Scientist: The target is dTDP-4-dehydrorhamnose 3,5-epimerase, an enzyme of rhamnose biosynthesis. The site is a patch of loops and short helices that mixes acidic and hydrophobic side chains.

The target sequence is: MNIEKTFIADLVVLNPSIYNDERGYFFEAYNQSKFNKNGIEYQFIQDNQSFSKRGVIRGLHLQINPFAQAKLVRVLEGEILDVAVDLRKNSPTYGKHFSVVLSSENKKQLMVPHGFAHGFSVLSETASVLYKVDQIYHKESERGIRYDDPILAIDWQINPEEVIVSEKDLILPSLNEVNWSFE

The starting minibinder, 94 residues long, is: RLRFEDDPALDLREGEIRLPDYVVQAYVHLNADGKAVLTVQRVPKRLADRIRRRFRRIARALAGGRPDWTPAQRRRLRRARRRALRILRRFARR

Modelled complex:
Amino acid sequence: MNIEKTFIADLVVLNPSIYNDERGYFFEAYNQSKFNKNGIEYQFIQDNQSFSKRGVIRGLHLQINPFAQAKLVRVLEGEILDVAVDLRKNSPTYGKHFSVVLSSENKKQLMVPHGFAHGFSVLSETASVLYKVDQIYHKESERGIRYDDPILAIDWQINPEEVIVSEKDLILPSLNEVNWSFE
Amino acid sequence: RLRFEDDPALDLREGEIRLPDYVVQAYVHLNADGKAVLTVQRVPKRLADRIRRRFRRIARALAGGRPDWTPAQRRRLRRARRRALRILRRFARR
Repeated sequence: MNIEKTFIADLVVLNPSIYNDERGYFFEAYNQSKFNKNGIEYQFIQDNQSFSKRGVIRGLHLQINPFAQAKLVRVLEGEILDVAVDLRKNSPTYGKHFSVVLSSENKKQLMVPHGFAHGFSVLSETASVLYKVDQIYHKESERGIRYDDPILAIDWQINPEEVIVSEKDLILPSLNEVNWSFE
Repeated sequence: RLRFEDDPALDLREGEIRLPDYVVQAYVHLNADGKAVLTVQRVPKRLADRIRRRFRRIARALAGGRPDWTPAQRRRLRRARRRALRILRRFARR
């Protein structure tokens, strides 16, 4: 596999080694030993999967310590814009975001570290997204920032009138309204 | 039923159309990168006023530190405003 570093420390894009023949393709989507050798040492304990229609935006979500989650994100079917926002209090890139297109065709994955708010927009007609986490869901540790935060200035690449967002995500605070931090 | 307002003190253009089951809100504002942005949201009626107040608070905070707009930014803001109104009118006809 190949690891692409981003301008944000610890946030990396993974390109799998794909083996093709006349039947189709094969790749190791996750291999703990190989990931560990490349410095990706999270102990994933749960897989989450979602199905979403075009225009859906989910996020931006995180859990705070001691229930922080790292997320290894990939697309099983379709195409998304995957977005991570660095919320680590003392990071030189605090408040910066990175986005990357993940699809079943490009087989790219995003390794989202602890302390990042995460979300995605659905660019294809449908998308099925799977992500591994290293910590269980903990409701009291849930935090988020709104997808349309004008300070973050995220371009979700969705026609505004097609955007679909849950009620929970519509009431998330902007970055300058939060009363919490990630240590 | 259709409401659309400009608030020059907040650099905000906003409107809504109340439908039987939900409200469609549209907001035109300048983000931190100086881009004119159009946001359209379908919201539950019970949350509509809360969400509108949130946008106004954010607009007020941004207005305190906003740069002078260029003529190009003003043109994009006017274009986004016209698009917002067309979108709301389209929902009103459904």

Colleague: All the structures and outcomes here come from computation, and none from measurement. At the start, the binder's fourth strand meets target Y147, D148, P160, E161 and L170. Its first helix runs past target P150, L170 and I171, and binder arginines pair with target E161, E167 and E177. Any residue numbered above 94 is the target's. Mutations are always in the binder, and each variant is made from the template, the best design so far.

Scientist: What does Q41L/F55H do?

Colleague: It is computed to be unfavorable. On the fourth strand, Q41 hydrogen-bonds to target Y147 and D148, whereas leucine only rests against Y147 and L170. Position 55, in the first helix, grazes the target either way, and binder A32 loses its backbone hydrogen bond to P150. The lost bonds may matter, but neither mutation is isolated.

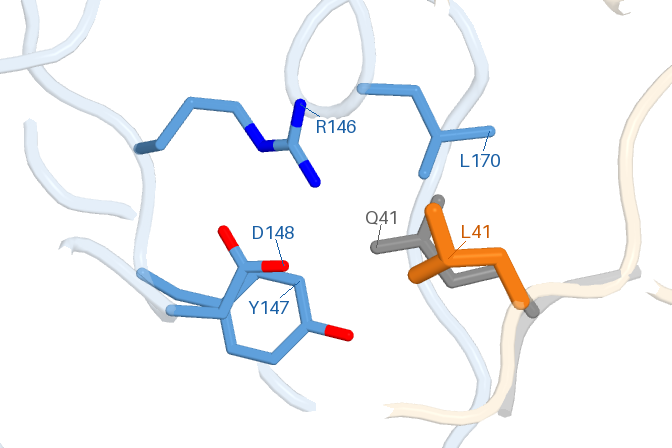
Q41L is shown with the old side chain gray, the new one orange, and target R146, Y147, D148 and L170 blue. In every panel, a dashed line is a polar contact in that particular model; the text follows the consensus of the predictions, so the two can differ.

Scientist: How about L2A/H29F?

Colleague: That pair is also computed to be unfavorable. Position 2, on the first strand, has no lasting target contact before or after. On the third strand, F29 lies against target P150, which histidine only brushed, but binder A32 loses its hold on P150 and I151.

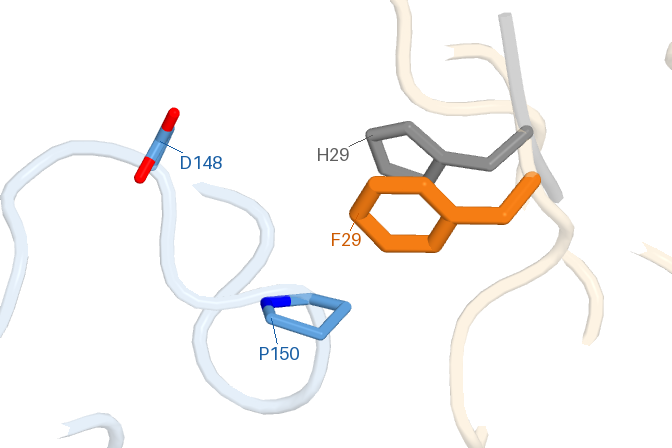
H29F is shown beside target D148 and P150.

Scientist: And R50N/R57K, in the first helix?

Colleague: The change is computed to be unfavorable. R50 leans on target I171, a contact asparagine gives up. R57 forms a salt bridge with E177, which lysine hardly reaches despite its positive charge. Side-chain length may matter at both positions.

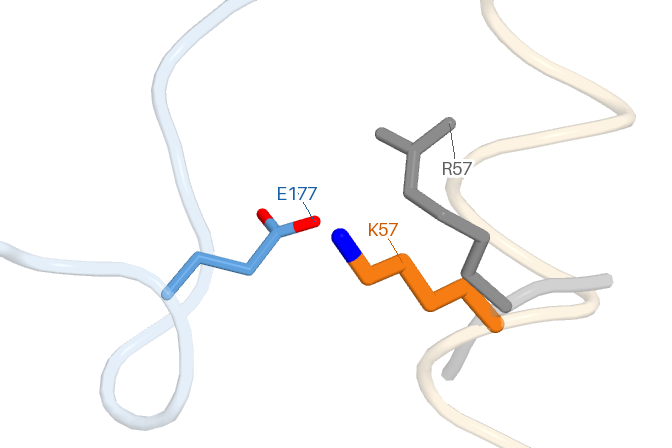
R57K is shown with target E177.

Scientist: What happens with T39S/F55L?

Colleague: This variant is computed to be unfavorable. On the fourth strand, S39 makes fuller contact with target D148 than threonine did, while L55 loses phenylalanine's faint touch on R146 and D148. Binder N31 and A32 come away from P150. These mixed changes offer no single cause.

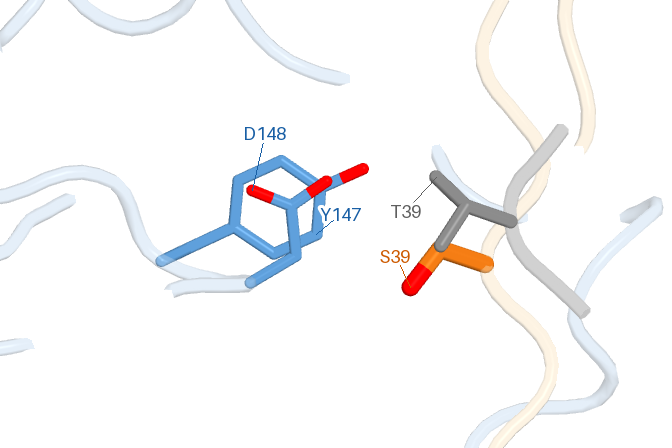
T39S is shown near target Y147 and D148.

Scientist: What about H29F/I51Y?

Colleague: It is computed to be strongly unfavorable, and the binder cannot be placed reliably. In the template, H29 skims target P150, and I51 in the first helix sits against L170. A bulky tyrosine may not fit there. The milder setback with L2A/H29F points toward I51Y without proving it responsible.

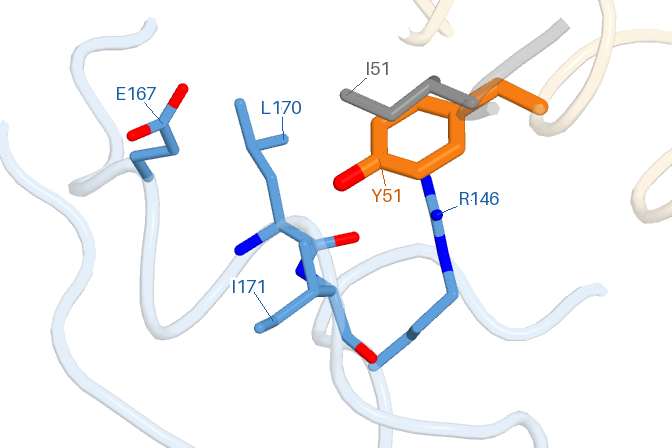
I51Y is shown among target R146, E167, L170 and I171.

Scientist: How does R50W/R54P fare?

Colleague: The pair is computed to be strongly unfavorable, with no dependable bound arrangement. R50 had covered target I171, and R54 lightly touched R146, L172 and E177. Proline lacks the backbone hydrogen-bond donor a helix needs, so it plausibly disrupts the first helix, though tryptophan could contribute.

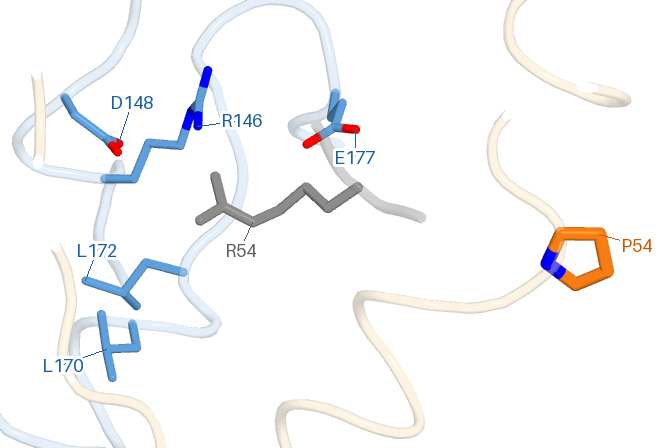
R54P, laid onto the template's pose, is shown with target R146, D148, L170, L172 and E177.

Scientist: And P44N/R83E?

Colleague: That too is computed to be strongly unfavorable, leaving the binder's position uncertain. In the template, loop residue P44 meets target E167, and R83 in the second helix grazes N159 and P160. Removing proline may loosen the loop, and glutamate may be repelled by this acidic stretch.

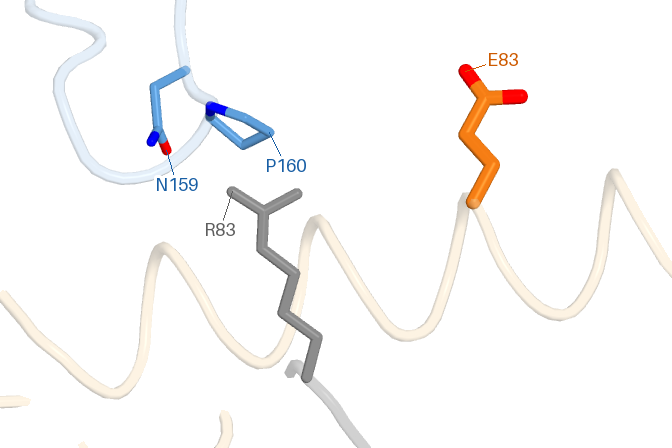
R83E, overlaid on the template's pose, is shown with target N159 and P160.

Scientist: What does H29Y/I58S give?

Colleague: It is computed to be favorable and becomes the template. Y29 settles against target P150, where histidine made only glancing contact. In the first helix, I58 touched P150 and S174; serine keeps the P150 contact and hydrogen-bonds to S174 and N176. A ring against proline and a hydroxyl beside polar residues are both plausible gains, though their effects cannot be separated. The backbone bond from binder A32 disappears here too, so it appears dispensable.

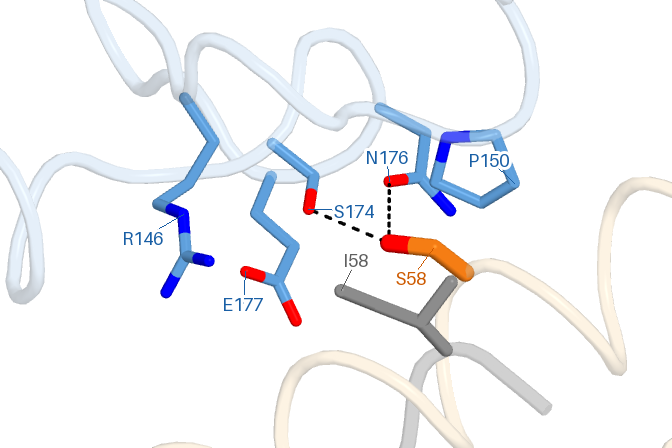
I58S is shown with target R146, P150, S174, N176 and E177.

Scientist: On that template, what about V37Y/Q41L?

Colleague: The result is computed to be about neutral, so the template stays. On the fourth strand, Y37 reaches target A153, where valine had no stable contact. L41 trades hydrogen bonds to R146 and Y147 for simple packing against Y147. Gain and loss may offset each other.

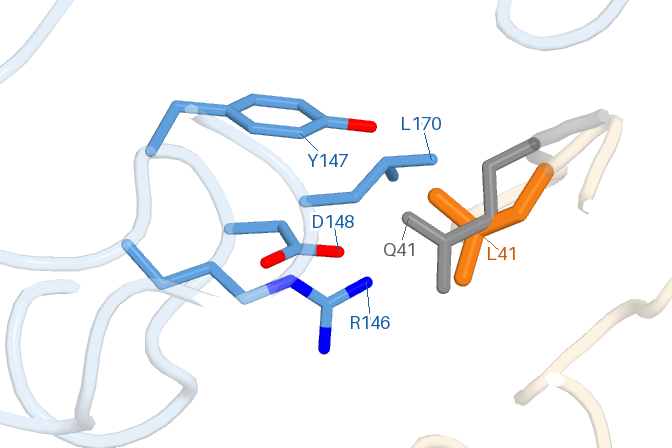
Q41L is shown beside target R146, Y147, D148 and L170.

Scientist: How about V43F/R54H?

Colleague: This one is computed to be strongly unfavorable, and no reliable complex emerges. V43, on the fourth strand, sits against target L170. In this template R54 hydrogen-bonds to the backbone of I171 and L172 and pairs with E177. Histidine is probably too short for that network, and phenylalanine may crowd L170.

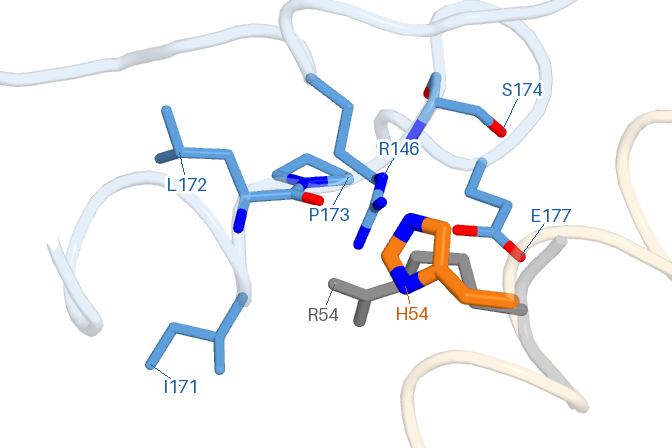
R54H is shown with target R146, I171, L172, P173, S174 and E177.

Scientist: What comes of V40W/I51H?

Colleague: It is computed to be strongly unfavorable, again without a trustworthy placement. V40, on the fourth strand, fits against target P160 and E161, while I51 now just skims R146 and L170. Tryptophan may be too large, and histidine may suit position 51 poorly.

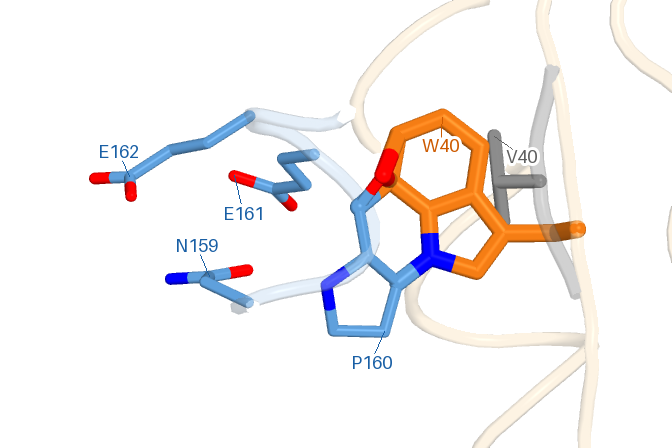
V40W is shown near target N159, P160, E161 and E162.

Scientist: And R50E/F55S?

Colleague: The variant is computed to be strongly unfavorable, and it docks differently. E50 loses arginine's contact with target I171. F55 lay against target P150, but S55 ends up at target P92. Removing a ring while adding negative charge near an acidic surface may undermine the original arrangement.

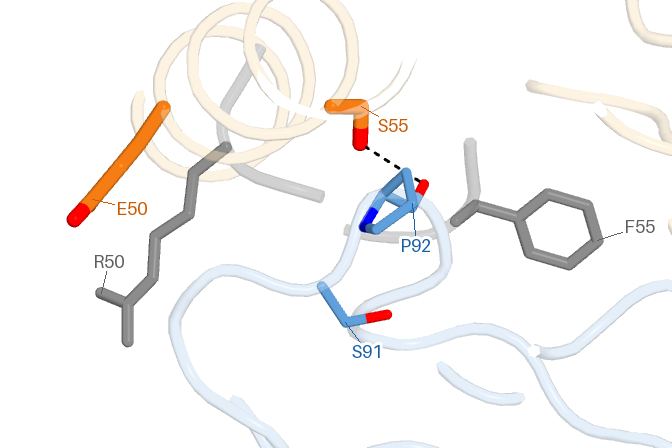
F55S and R50E are shown with target S91 and P92, with the old binder laid onto the new pose.

Scientist: What about L38F/R50E?

Colleague: That combination is computed to be unfavorable. On the fourth strand, F38 meets target P160 as leucine did, but E50 again loses I171. Binder V40 also lets go of E161, and R83 of P160, perhaps because the larger ring disturbs its neighbors.

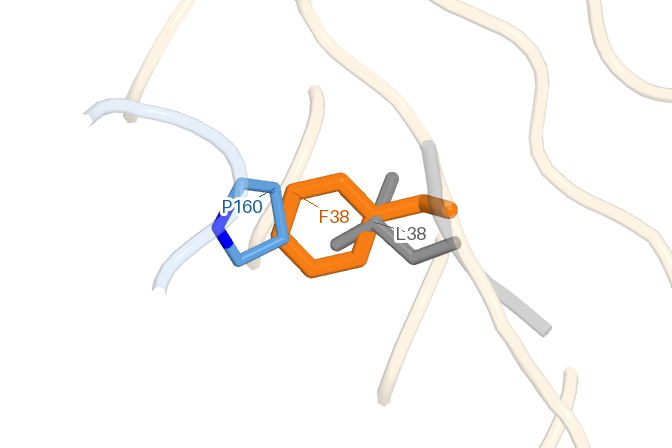
L38F is shown beside target P160.

Scientist: How does L38H/R83K compare with the template?

Colleague: It is computed to be unfavorable. H38 retains leucine's contact with target P160, but K83 loses the one arginine made. Binder V40 again leaves E161, and R42 loses a hydrogen bond to the V163 backbone. Either mutation could be loosening this edge.

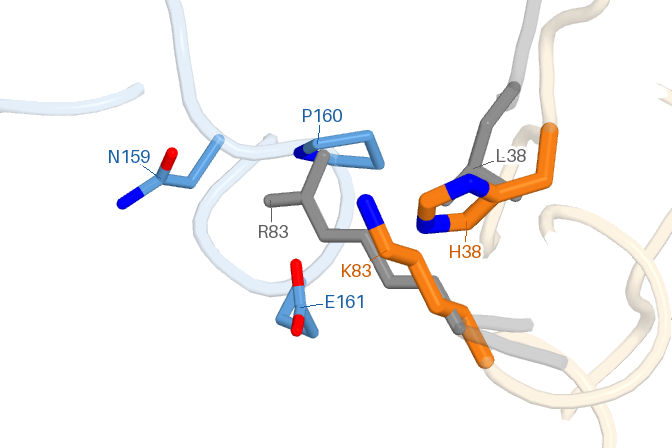
R83K and L38H are shown with target N159, P160 and E161.

Scientist: What happens with Y29D/I51V?

Colleague: The pair is computed to be strongly unfavorable, and the binder shifts. D29 gives up tyrosine's contact with target P150, and V51 loses isoleucine's marginal contacts. Binder F55 leaves P150 too, and the R54 salt bridge to E177 breaks. A small, charged aspartate is probably a poor substitute for a ring against proline.

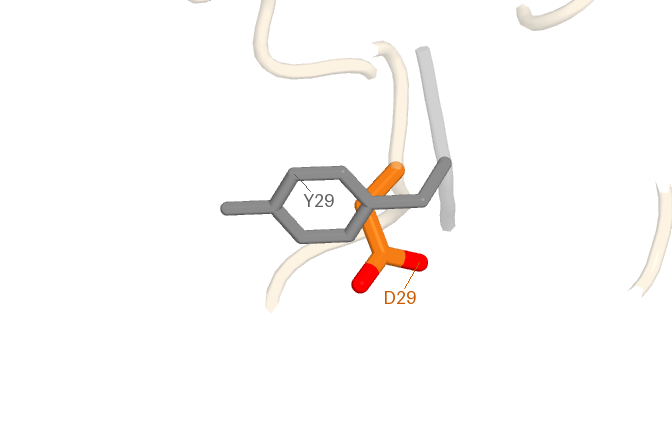
Y29D is shown with the old binder laid onto the new pose and no target residue near enough to draw.

Scientist: And A32P/F55H?

Colleague: This variant is computed to be favorable, and both mutations enter the template. F55 rested on target P150, whereas H55 hydrogen-bonds to R146. Binder S58 also gains a bond to R146, and Q41 one to D148, although R54 loses its salt bridge. Loop position 32 has no lasting target contact either way, so any effect of proline is probably indirect. F55H was part of an unfavorable pair with Q41L, so its value may depend on context.

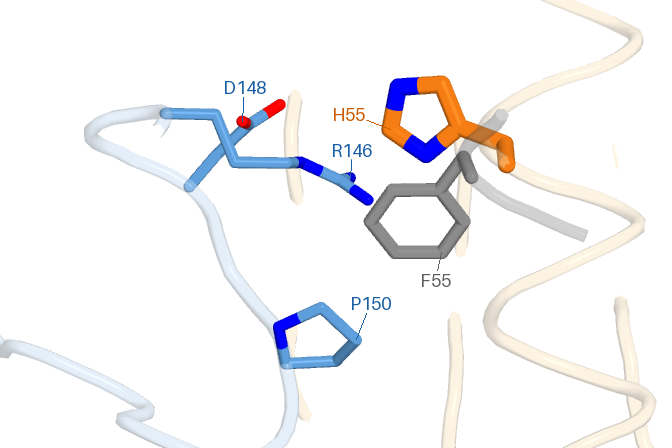
F55H is shown with target R146, D148 and P150.

Scientist: What does H55F/I87M do?

Colleague: It is computed to be strongly unfavorable. F55 lies against target D148 and P150 but cannot make histidine's hydrogen bond to R146, and binder R54 and S58 also lose contacts with R146. In the second helix, M87 touches E161 as isoleucine did. That suggests the network around R146 matters, although methionine may share the cost.

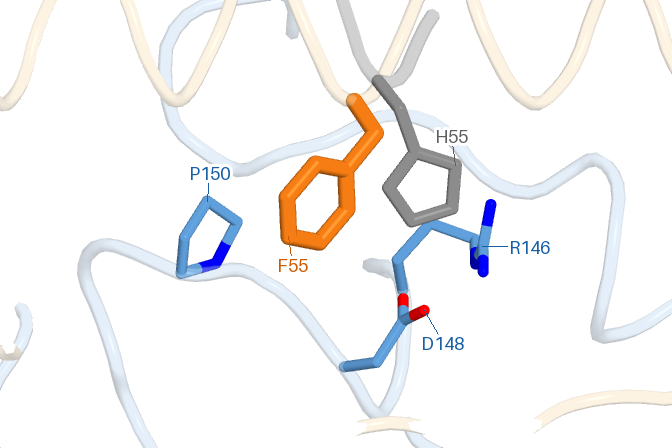
H55F is shown beside target R146, D148 and P150.

Scientist: Which design is best overall?

Colleague: The one carrying H29Y/A32P/F55H/I58S. It is computed to be far more favorable than the start, with a confidently predicted interface.

Its sequence is: RLRFEDDPALDLREGEIRLPDYVVQAYVYLNPDGKAVLTVQRVPKRLADRIRRRHRRSARALAGGRPDWTPAQRRRLRRARRRALRILRRFARR

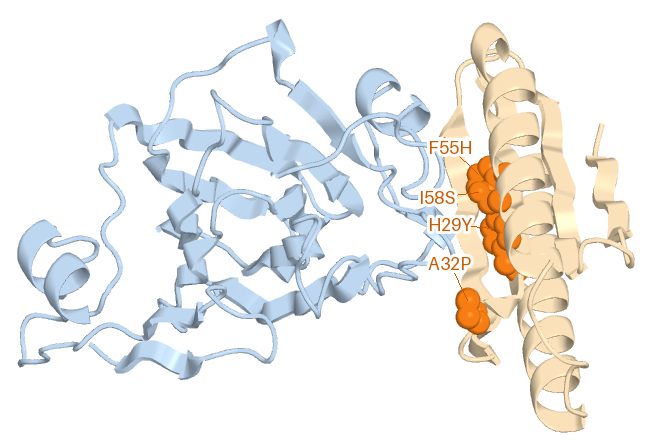
The whole complex is shown with the target pale blue, the binder pale orange and the H29Y/A32P/F55H/I58S side chains as orange spheres.

Scientist: So what does this target want from a binder?

Colleague: The predictions favor a polar center flanked by close-fitting packing. At the center, binder H55 and S58 hydrogen-bond to target R146, S58 also to S174, and Q41 to Y147 and D148. Around it, aromatic Y29 covers target P150, and modest aliphatic side chains serve the other patches: L38 and V40 at P160, and V43, L47 and I51 at L170 and I171. Long arginines suit the rim. Binder R46, R57 and R90 pair with target E167, E177 and E161, R50 and R83 lean on I171 and P160, and R54 bonds to the target backbone.

The predictions disfavor variants with rings at binder positions 38, 40, 43 or 51, acids at 29, 50 or 83, shorter replacements for the contacting arginines, or proline within the first helix. Because the mutations all come in pairs, each preference at a single position remains an inference.